Shaping a small helical binder against a START domain protein

The starting design is a 73-residue minibinder that rests two helices and an N-terminal loop against a START domain-containing protein from Spongiibacter pelagi. All structures and binding effects here are computed, not measured, and may be mistaken.

Target sequence: MKHENYGISIYTRPMPDSPIDEMRVDAVIKAPLSKVQAVLLDHEMRPLWDRLCRYAKKFEAGDSANLLELYYDFPWPLSDRDVLLRVDISQTEDHGRIEFIAENEILPLKEGVVRIHHAKTVWELYAVNDHSTQLRAEAHSEPNGPIPAWLINKLSVTQPIENIQALRTLSATSSDNGVMP

Starting binder: DEYEPLSFSLSEEEVEKKYKESIRMFLKELDEIVEKYKGDLSEENREKFVREYSKKIRKFAKFLKILLSSLRQ

Backbone model:
């Protein structure tokens, strides 16, 4: 689906090995690339823009130093979910790429929480100029359990728009992430 | 690839039906939490009960917000 509201474009495409479509979101953020990238990488800011995320924690395990634990507080009747992500970062002068990929069997399961095993999100950032960034987010995840179809449909319509609008607000602030929208 | 629709809505009848079914299940789940901690209400068990009970209520409040917002266009 393409959605043009607020200058946010949303697309989906089938995935060969999954019944869940991949989602792509394109938007322009009126902030320098470095600021947008800093917001996306700041795990303490994650709950401020990623709807349903309750907390995000950095951790290290084995030979991996860039790991992230996200906890999602889903609406009734769904169990909460968590996901363990490896964070891969690359950057050139005018382009930033952040990849979040699910890792498994690193931390123990929590009682009453469903571990997401398959998730990948890639953020691509392109400097339009010194004050504007074009972003593209491509995301696919499998919920690891049944979810009512109407609830999925409702959240899929609203969540990407709300997330991007929150990112715009956070990126428009100085280095202080406590500024009001 | 084809794009999904930008909006999703439910009729008043569908919202009412989902609400009625959901509240019955939710209240049953609250009763189960009460039963789980029935008897020994030590300080530790009291804190666990409050935590579980309030979490269930908060999650259902999220569900209700989503359900009710599906009626508005």
């Amino acid at each position: 689906m393409k959605h043009e509201n607020y200058g946010i474009s949303i697309y989906t495409r089938p995935m060969p090995d999954s019944p869940i479509d991949e989602m792509r979101v394109d938007a322009v953020i009126k902030a320098p690339l470095s600021k947008v990238q800093a917001v996306l990488l700041d795990h303490e800011m994650r709950p401020l823009w990623d709807r349903l995320c309750r907390y995000a924690k950095k951790f290290e395990a084995g030979d991996s130093a860039n790991l992230l634990e996200l906890y999602y507080d889903f609406p009734w009747p769904l169990s909460d979910r968590d996901v363990l992500l490896r964070v891969d970062i690359s950057q050139t002068e005018d382009h930033g790429r952040i990849e979040f990929i699910a890792e498994n069997e690193i931390l123990p399961l929590k009682e009453g929480v469903v571990r997401i095993h398959h998730a990948k999100t890639v953020w691509e950032l392109y400097a339009v100029n010194d004050h504007s960034t074009q972003l593209r987010a491509e995301a696919h995840s499998e919920p690891n359990g049944p979810i009512p179809a109407w609830l999925i449909n409702k959240l899929s319509v609203t969540q990407p728009i709300e997330n991007i609008q929150a990112l715009r607000t956070l990126s428009a602030t100085s280095s202080d992430n406590g500024v009001m929208p | 690839d084809e794009y999904e629709p930008l909006s999703f809505s439910l009729s008043e009848e569908e919202v009412e039906k989902k609400y009625k079914e959901s509240i019955r299940m939710f209240l049953k789940e609250l009763d189960e939490i009460v039963e789980k901690y029935k008897g020994d209400l030590s300080e530790e068990n009291r804190e666990k009960f409050v935590r579980e009970y309030s979490k269930k209520i908060r999650k259902f409040a999220k569900f209700l917000k989503i359900l009710l917002s599906s009626l508005r266009q």

The binder's Ser22, Met25, Phe26, Glu29, Lys59, Phe60 and Phe63 gather around Trp76, in a target loop. Phe8, Lys18, Phe63 and Leu67 meet Trp150 on a target helix, while Tyr3 lies against Tyr11 on a target strand. Each variant is made from, and compared with, the best design so far, called the parent.

The first variant changes Phe63 to Val, and predicted affinity is far lower. Phe63, in the second helix, touches both Trp76 and Trp150 of the target, whereas the variant has no reliable bound pose. Valine is probably too short to bridge the two rings.

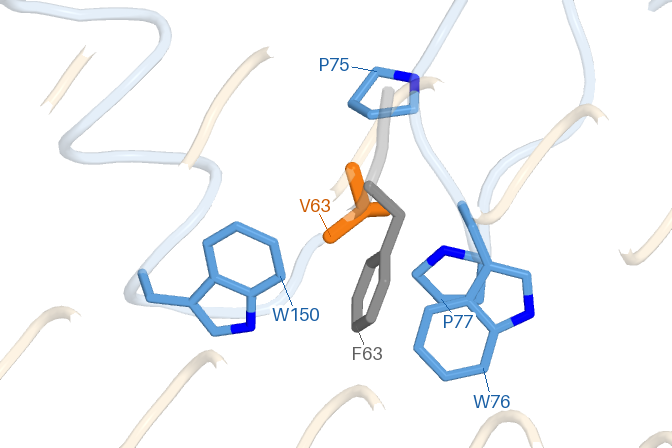
Phe63 to Val on the parent's pose, near target Trp76 and Trp150, with the old side chain gray, the new one orange and target residues blue. These views use one predicted model apiece and draw its polar contacts as dashes; the discussion ignores those that don't recur across predictions.

Changing Glu4 to Leu leaves predicted affinity about the same. This loop residue goes from grazing the target's Met1 and Thr12 to forming a backbone hydrogen bond with Thr12, which needs no particular side chain.

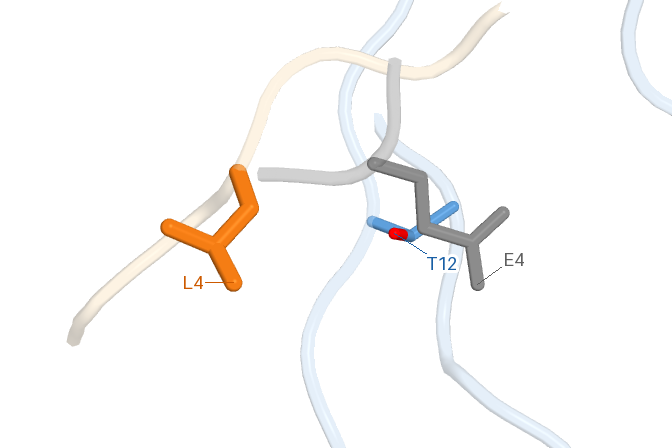
Glu4 to Leu, beside target Thr12.

With Lys59 to Leu, Phe60 to Ile and Leu67 to Asn, the modelled interface deteriorates sharply, and no dependable pose emerges. In the parent, Lys59 forms salt bridges with the target's Asp73 and Asp80 and hydrogen bonds to the backbone of Phe74 and Leu78, a job leucine's side chain cannot do. The other substitutions alter residues lying against Trp76 and Trp150, so any of the three could be responsible.

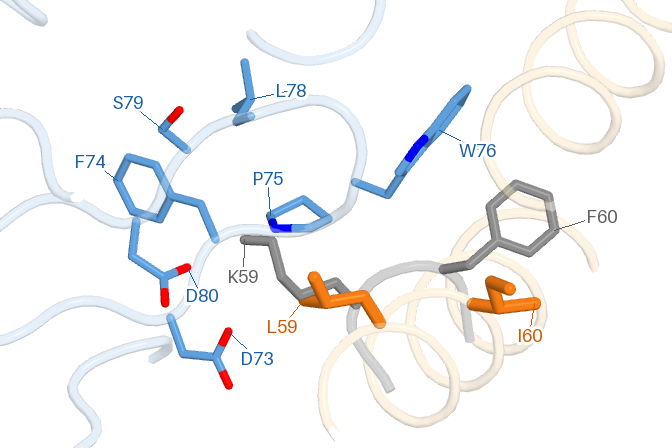
Lys59 to Leu and Phe60 to Ile on the parent's pose, near target Asp73, Trp76 and Asp80.

Next come Glu4 to Ser, Lys59 to Tyr and Phe63 to Ala. Predicted affinity is much lower, and the binder's placement is uncertain. Losing the charge at 59 and the ring at 63 seems more serious than changing the peripheral Glu4, though the effects cannot be separated.

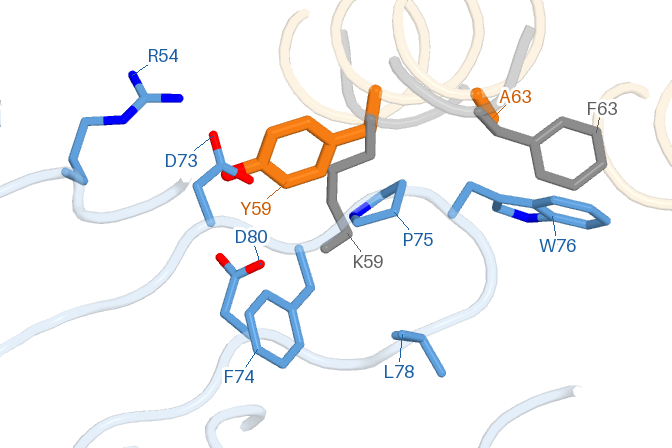
Lys59 to Tyr and Phe63 to Ala on the parent's pose, near target Asp73, Trp76 and Asp80.

Combining Leu10 to Ile, Lys18 to Phe and Ser70 to Asp gives lower predicted affinity. Phe18 still meets the target's Trp150, but positions 10 and 70 lose their faint contact with it, and the binder's Phe8 stops packing there. Asp70 only brushes target Lys154, forming no salt bridge. Thinner coverage of Trp150 may be the cost.

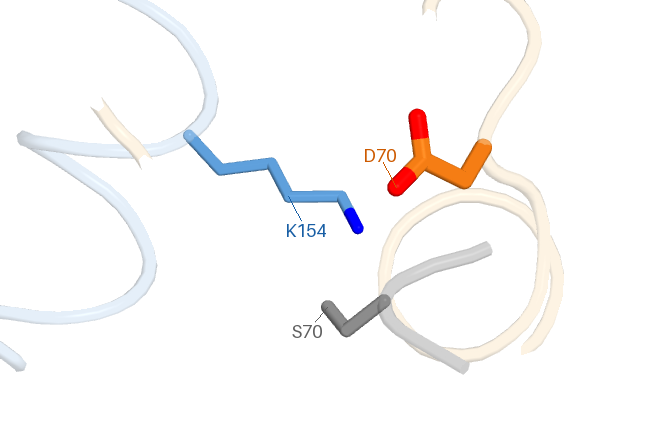
Ser70 to Asp, beside target Lys154.

Glu4 to Lys makes no appreciable difference to predicted affinity. Backbone hydrogen bonds appear from Lys4 to target Thr12 and from Leu6 to target Ile10. Reversing the charge matters little, suggesting that this side chain contributes little.

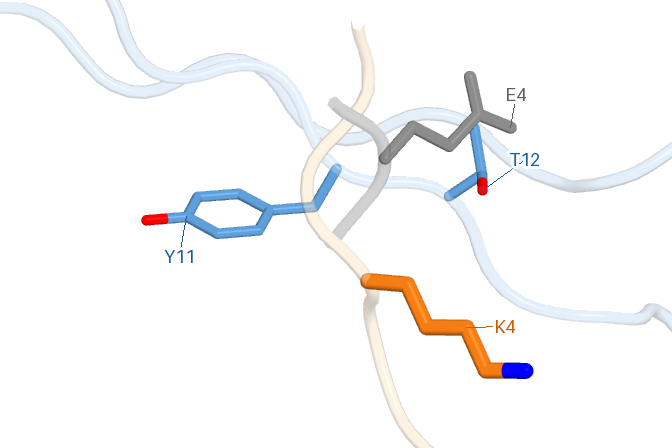
Glu4 to Lys, beside target Tyr11 and Thr12.

When Glu4 to Met, Phe26 to Ser and Phe63 to Met are made together, the modelled interface deteriorates badly. No trustworthy pose remains. Both phenylalanines lie against the target's Trp76, and a small serine and a flexible methionine may be poor substitutes for their flat faces.

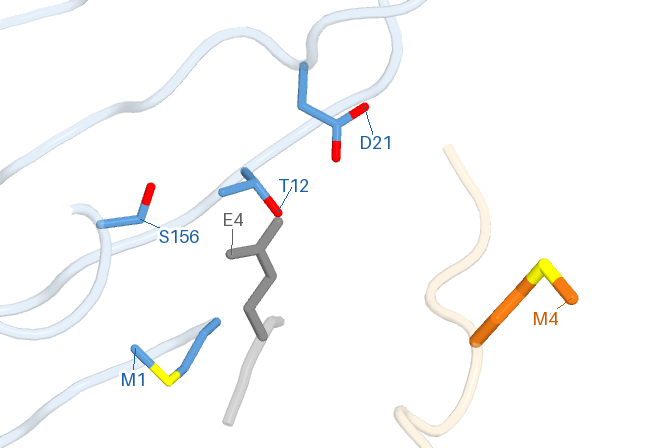
Glu4 to Met on the parent's pose, near target Met1 and Thr12.

A variant carrying Glu4 to Gln, Glu29 to Leu and Lys56 to Thr has far lower predicted affinity. Gln4 stays marginal. Glu29, in the first helix, packs against and hydrogen bonds to the target's Trp76, while Leu29 hardly reaches it and Thr56 loses even a light touch. Phe26 also leaves Trp76, and Lys59 loses its salt bridge to target Asp73. The missing hydrogen bond may loosen the whole site, although it is not tested alone.

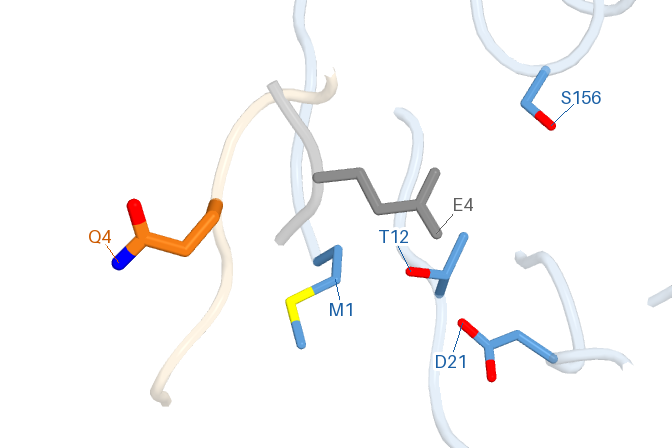
Glu4 to Gln, near target Met1 and Thr12.

Lys18 to Val, Phe60 to Trp and Phe63 to Ala together leave predicted affinity much lower, with no convincing pose. All three sites border the target's tryptophans. A larger ring at 60 apparently cannot make up for smaller side chains at 18 and 63, and might itself crowd Trp76.

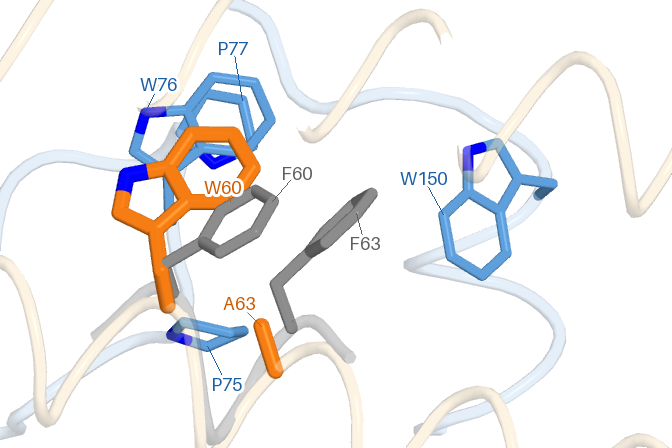
Phe60 to Trp and Phe63 to Ala on the parent's pose, near target Trp76 and Trp150.

Changing Tyr3 to Trp gives higher predicted affinity. Tyrosine packs only against the target's Tyr11, but tryptophan also reaches Thr12, Arg13, Glu22, Met23, Arg24 and Glu138. Its broad ring plausibly suits these strands, where long charged side chains offer their hydrocarbon stems as a resting surface. Nearby, the binder's Pro5 settles on Tyr11, Leu6 pairs its backbone with Ile10, and Leu10 packs against Trp150, although the second helix gives up some contact with target Leu151 and Lys154. This variant becomes the parent.

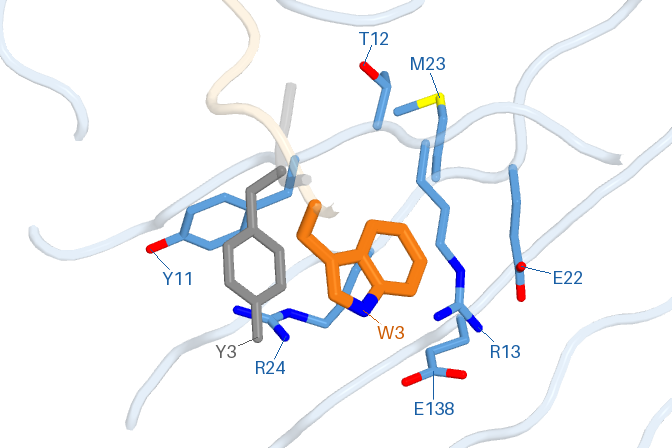
Tyr3 to Trp, among target Tyr11, Arg13, Met23 and Arg24.

With Phe63 to Tyr, the modelled interface deteriorates. The ring still touches both target tryptophans. The binder's Ser69 and Ser70 trade hydrogen bonds to target Lys154 for a backbone bond and packing, and Ile66 regains target Leu151. These shifts do not clearly explain the decline.

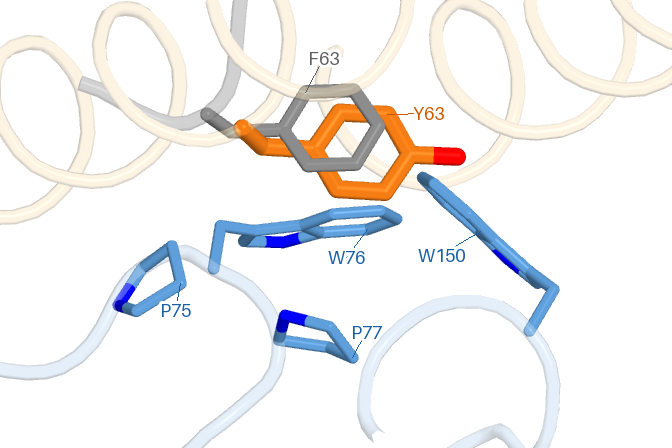
Phe63 to Tyr, near target Trp76 and Trp150.

The next variant makes Trp3 to Tyr, Phe63 to Ala and Arg72 to Trp, and its predicted affinity is far lower. No pose can be trusted. Arg72 has no lasting target contact in the parent, so the likelier causes are the smaller ring at 3 and the missing one at 63.

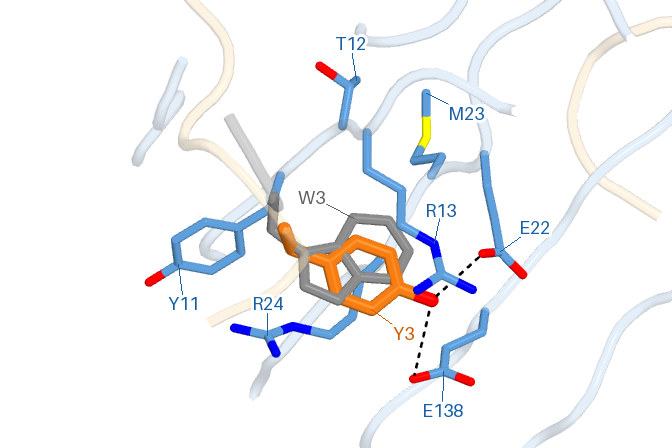
Trp3 to Tyr, near target Tyr11, Arg13 and Arg24.

Leu6 to Phe, Phe63 to Tyr and Ile66 to Leu arrive together, and the modelled interface improves. Phe6 keeps the backbone bond to target Ile10 and the packing against Ile10, Thr12 and Val157, while exchanging Ser156 for Tyr11 and Asn153. Its ring thus spans a target strand and helix. Tyr63 adds target Pro77 to its tryptophan contacts, and Leu66 adds Thr158 to Pro75, Lys154 and Leu155. Since Tyr63 alone is unfavorable, the gain presumably comes from the other substitutions or from the combination. All three pass into the new parent.

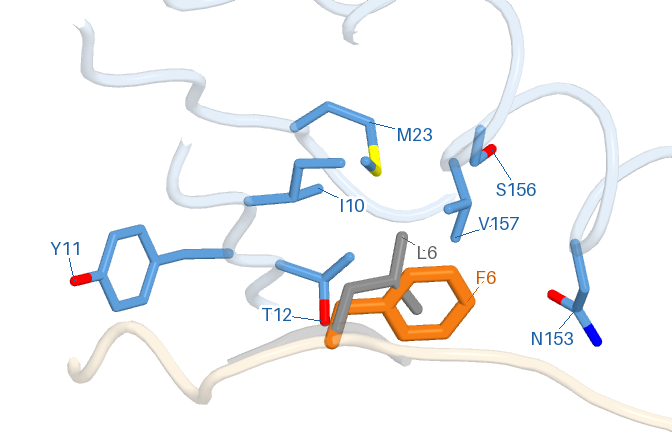
Leu6 to Phe, among target Ile10, Tyr11, Asn153 and Val157.

Predicted affinity is essentially unchanged by Asp1 to Asn. Where aspartate skims the target's Arg13, asparagine packs against it and hydrogen bonds to the backbone of Pro14. Contacts at a mobile chain end may be worth little, and the parent stays.

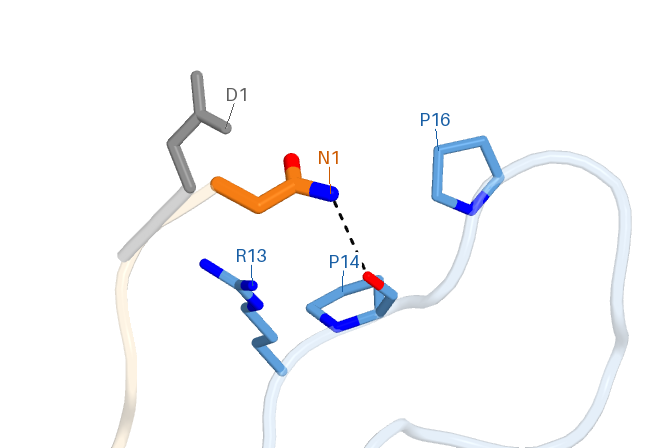
Asp1 to Asn, beside target Arg13 and Pro14.

Ser22 to Ala, Tyr63 to Phe and Ser70 to Tyr yield much lower predicted affinity. Ala22 still touches the target's Trp76, Phe63 loses Pro77, and Tyr70 stays on Lys154 while hydrogen bonding to the backbone of Trp150. However, the binder's Phe6 loses target Tyr11, Phe8 leaves Lys154, and Ser69 loses its backbone bond to that lysine. Phe63 serves well in earlier parents, so the bulky Tyr70 may be displacing its neighbors, but that remains an inference.

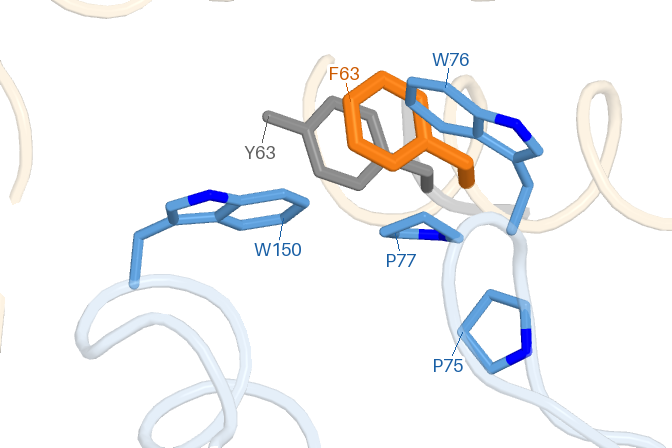
Tyr63 to Phe, near target Trp76, Pro77 and Trp150.

After Trp3 to Asp, Glu29 to Phe and Tyr63 to Val, the modelled interface deteriorates severely and the binder has no settled position. The variant removes the ring on the target's strands, a hydrogen bond partner for Trp76 and the bridge to Trp150, any of which could matter.

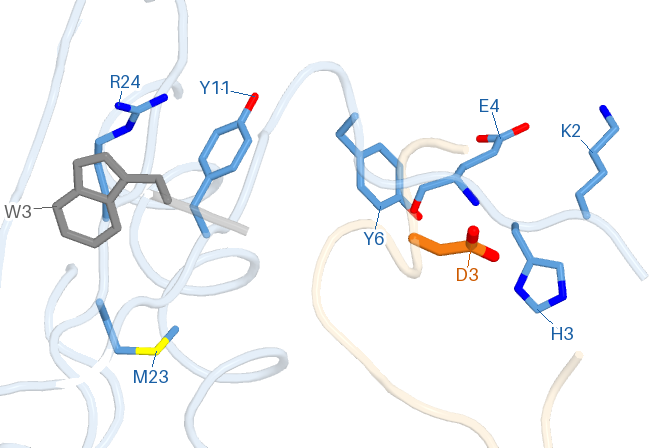
Trp3 to Asp on the parent's pose, near target Tyr11, Met23 and Arg24.

Glu12 to Lys leaves predicted affinity roughly where it is. Neither side chain at this first-helix position keeps contact with the target, which probably explains why the charge reversal is tolerated.

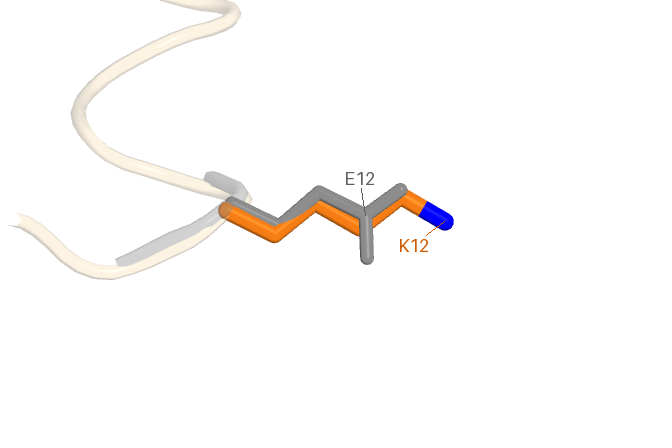
Glu12 to Lys, with no target residue close enough to draw.

The best design overall carries Tyr3 to Trp, Leu6 to Phe, Phe63 to Tyr and Ile66 to Leu. Its predicted affinity is far higher than the starting design's, and its interface is modelled with confidence.

Final binder: DEWEPFSFSLSEEEVEKKYKESIRMFLKELDEIVEKYKGDLSEENREKFVREYSKKIRKFAKYLKLLLSSLRQ

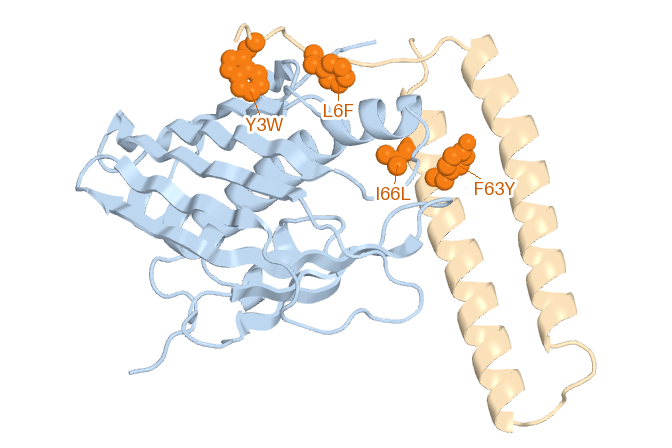
The final complex, with the target pale blue, the binder pale orange and the side chains that differ from the start as orange spheres.

The predictions favor a binder that surrounds the target's Trp76 and Trp150 and also covers the strands around Tyr11. Position 63 wants an aromatic ring between the tryptophans: phenylalanine works, and tyrosine is favored only in company with Phe6 and Leu66. Tryptophan at 3 gives the clearest single gain. Phe26, Glu29 and Phe60 around Trp76, and a positive Lys59 facing target Asp73 and Asp80, look worth keeping, though they are only changed in groups. So does the packing of Phe8, Leu10 and Leu67 against Trp150, with a small serine at 70.

The predictions argue against nonaromatic side chains at 63, uncharged ones at 59 and giving up the hydrogen bond from 29. Positions 1, 4 and 12 tolerate the single substitutions tried, but gain nothing from them.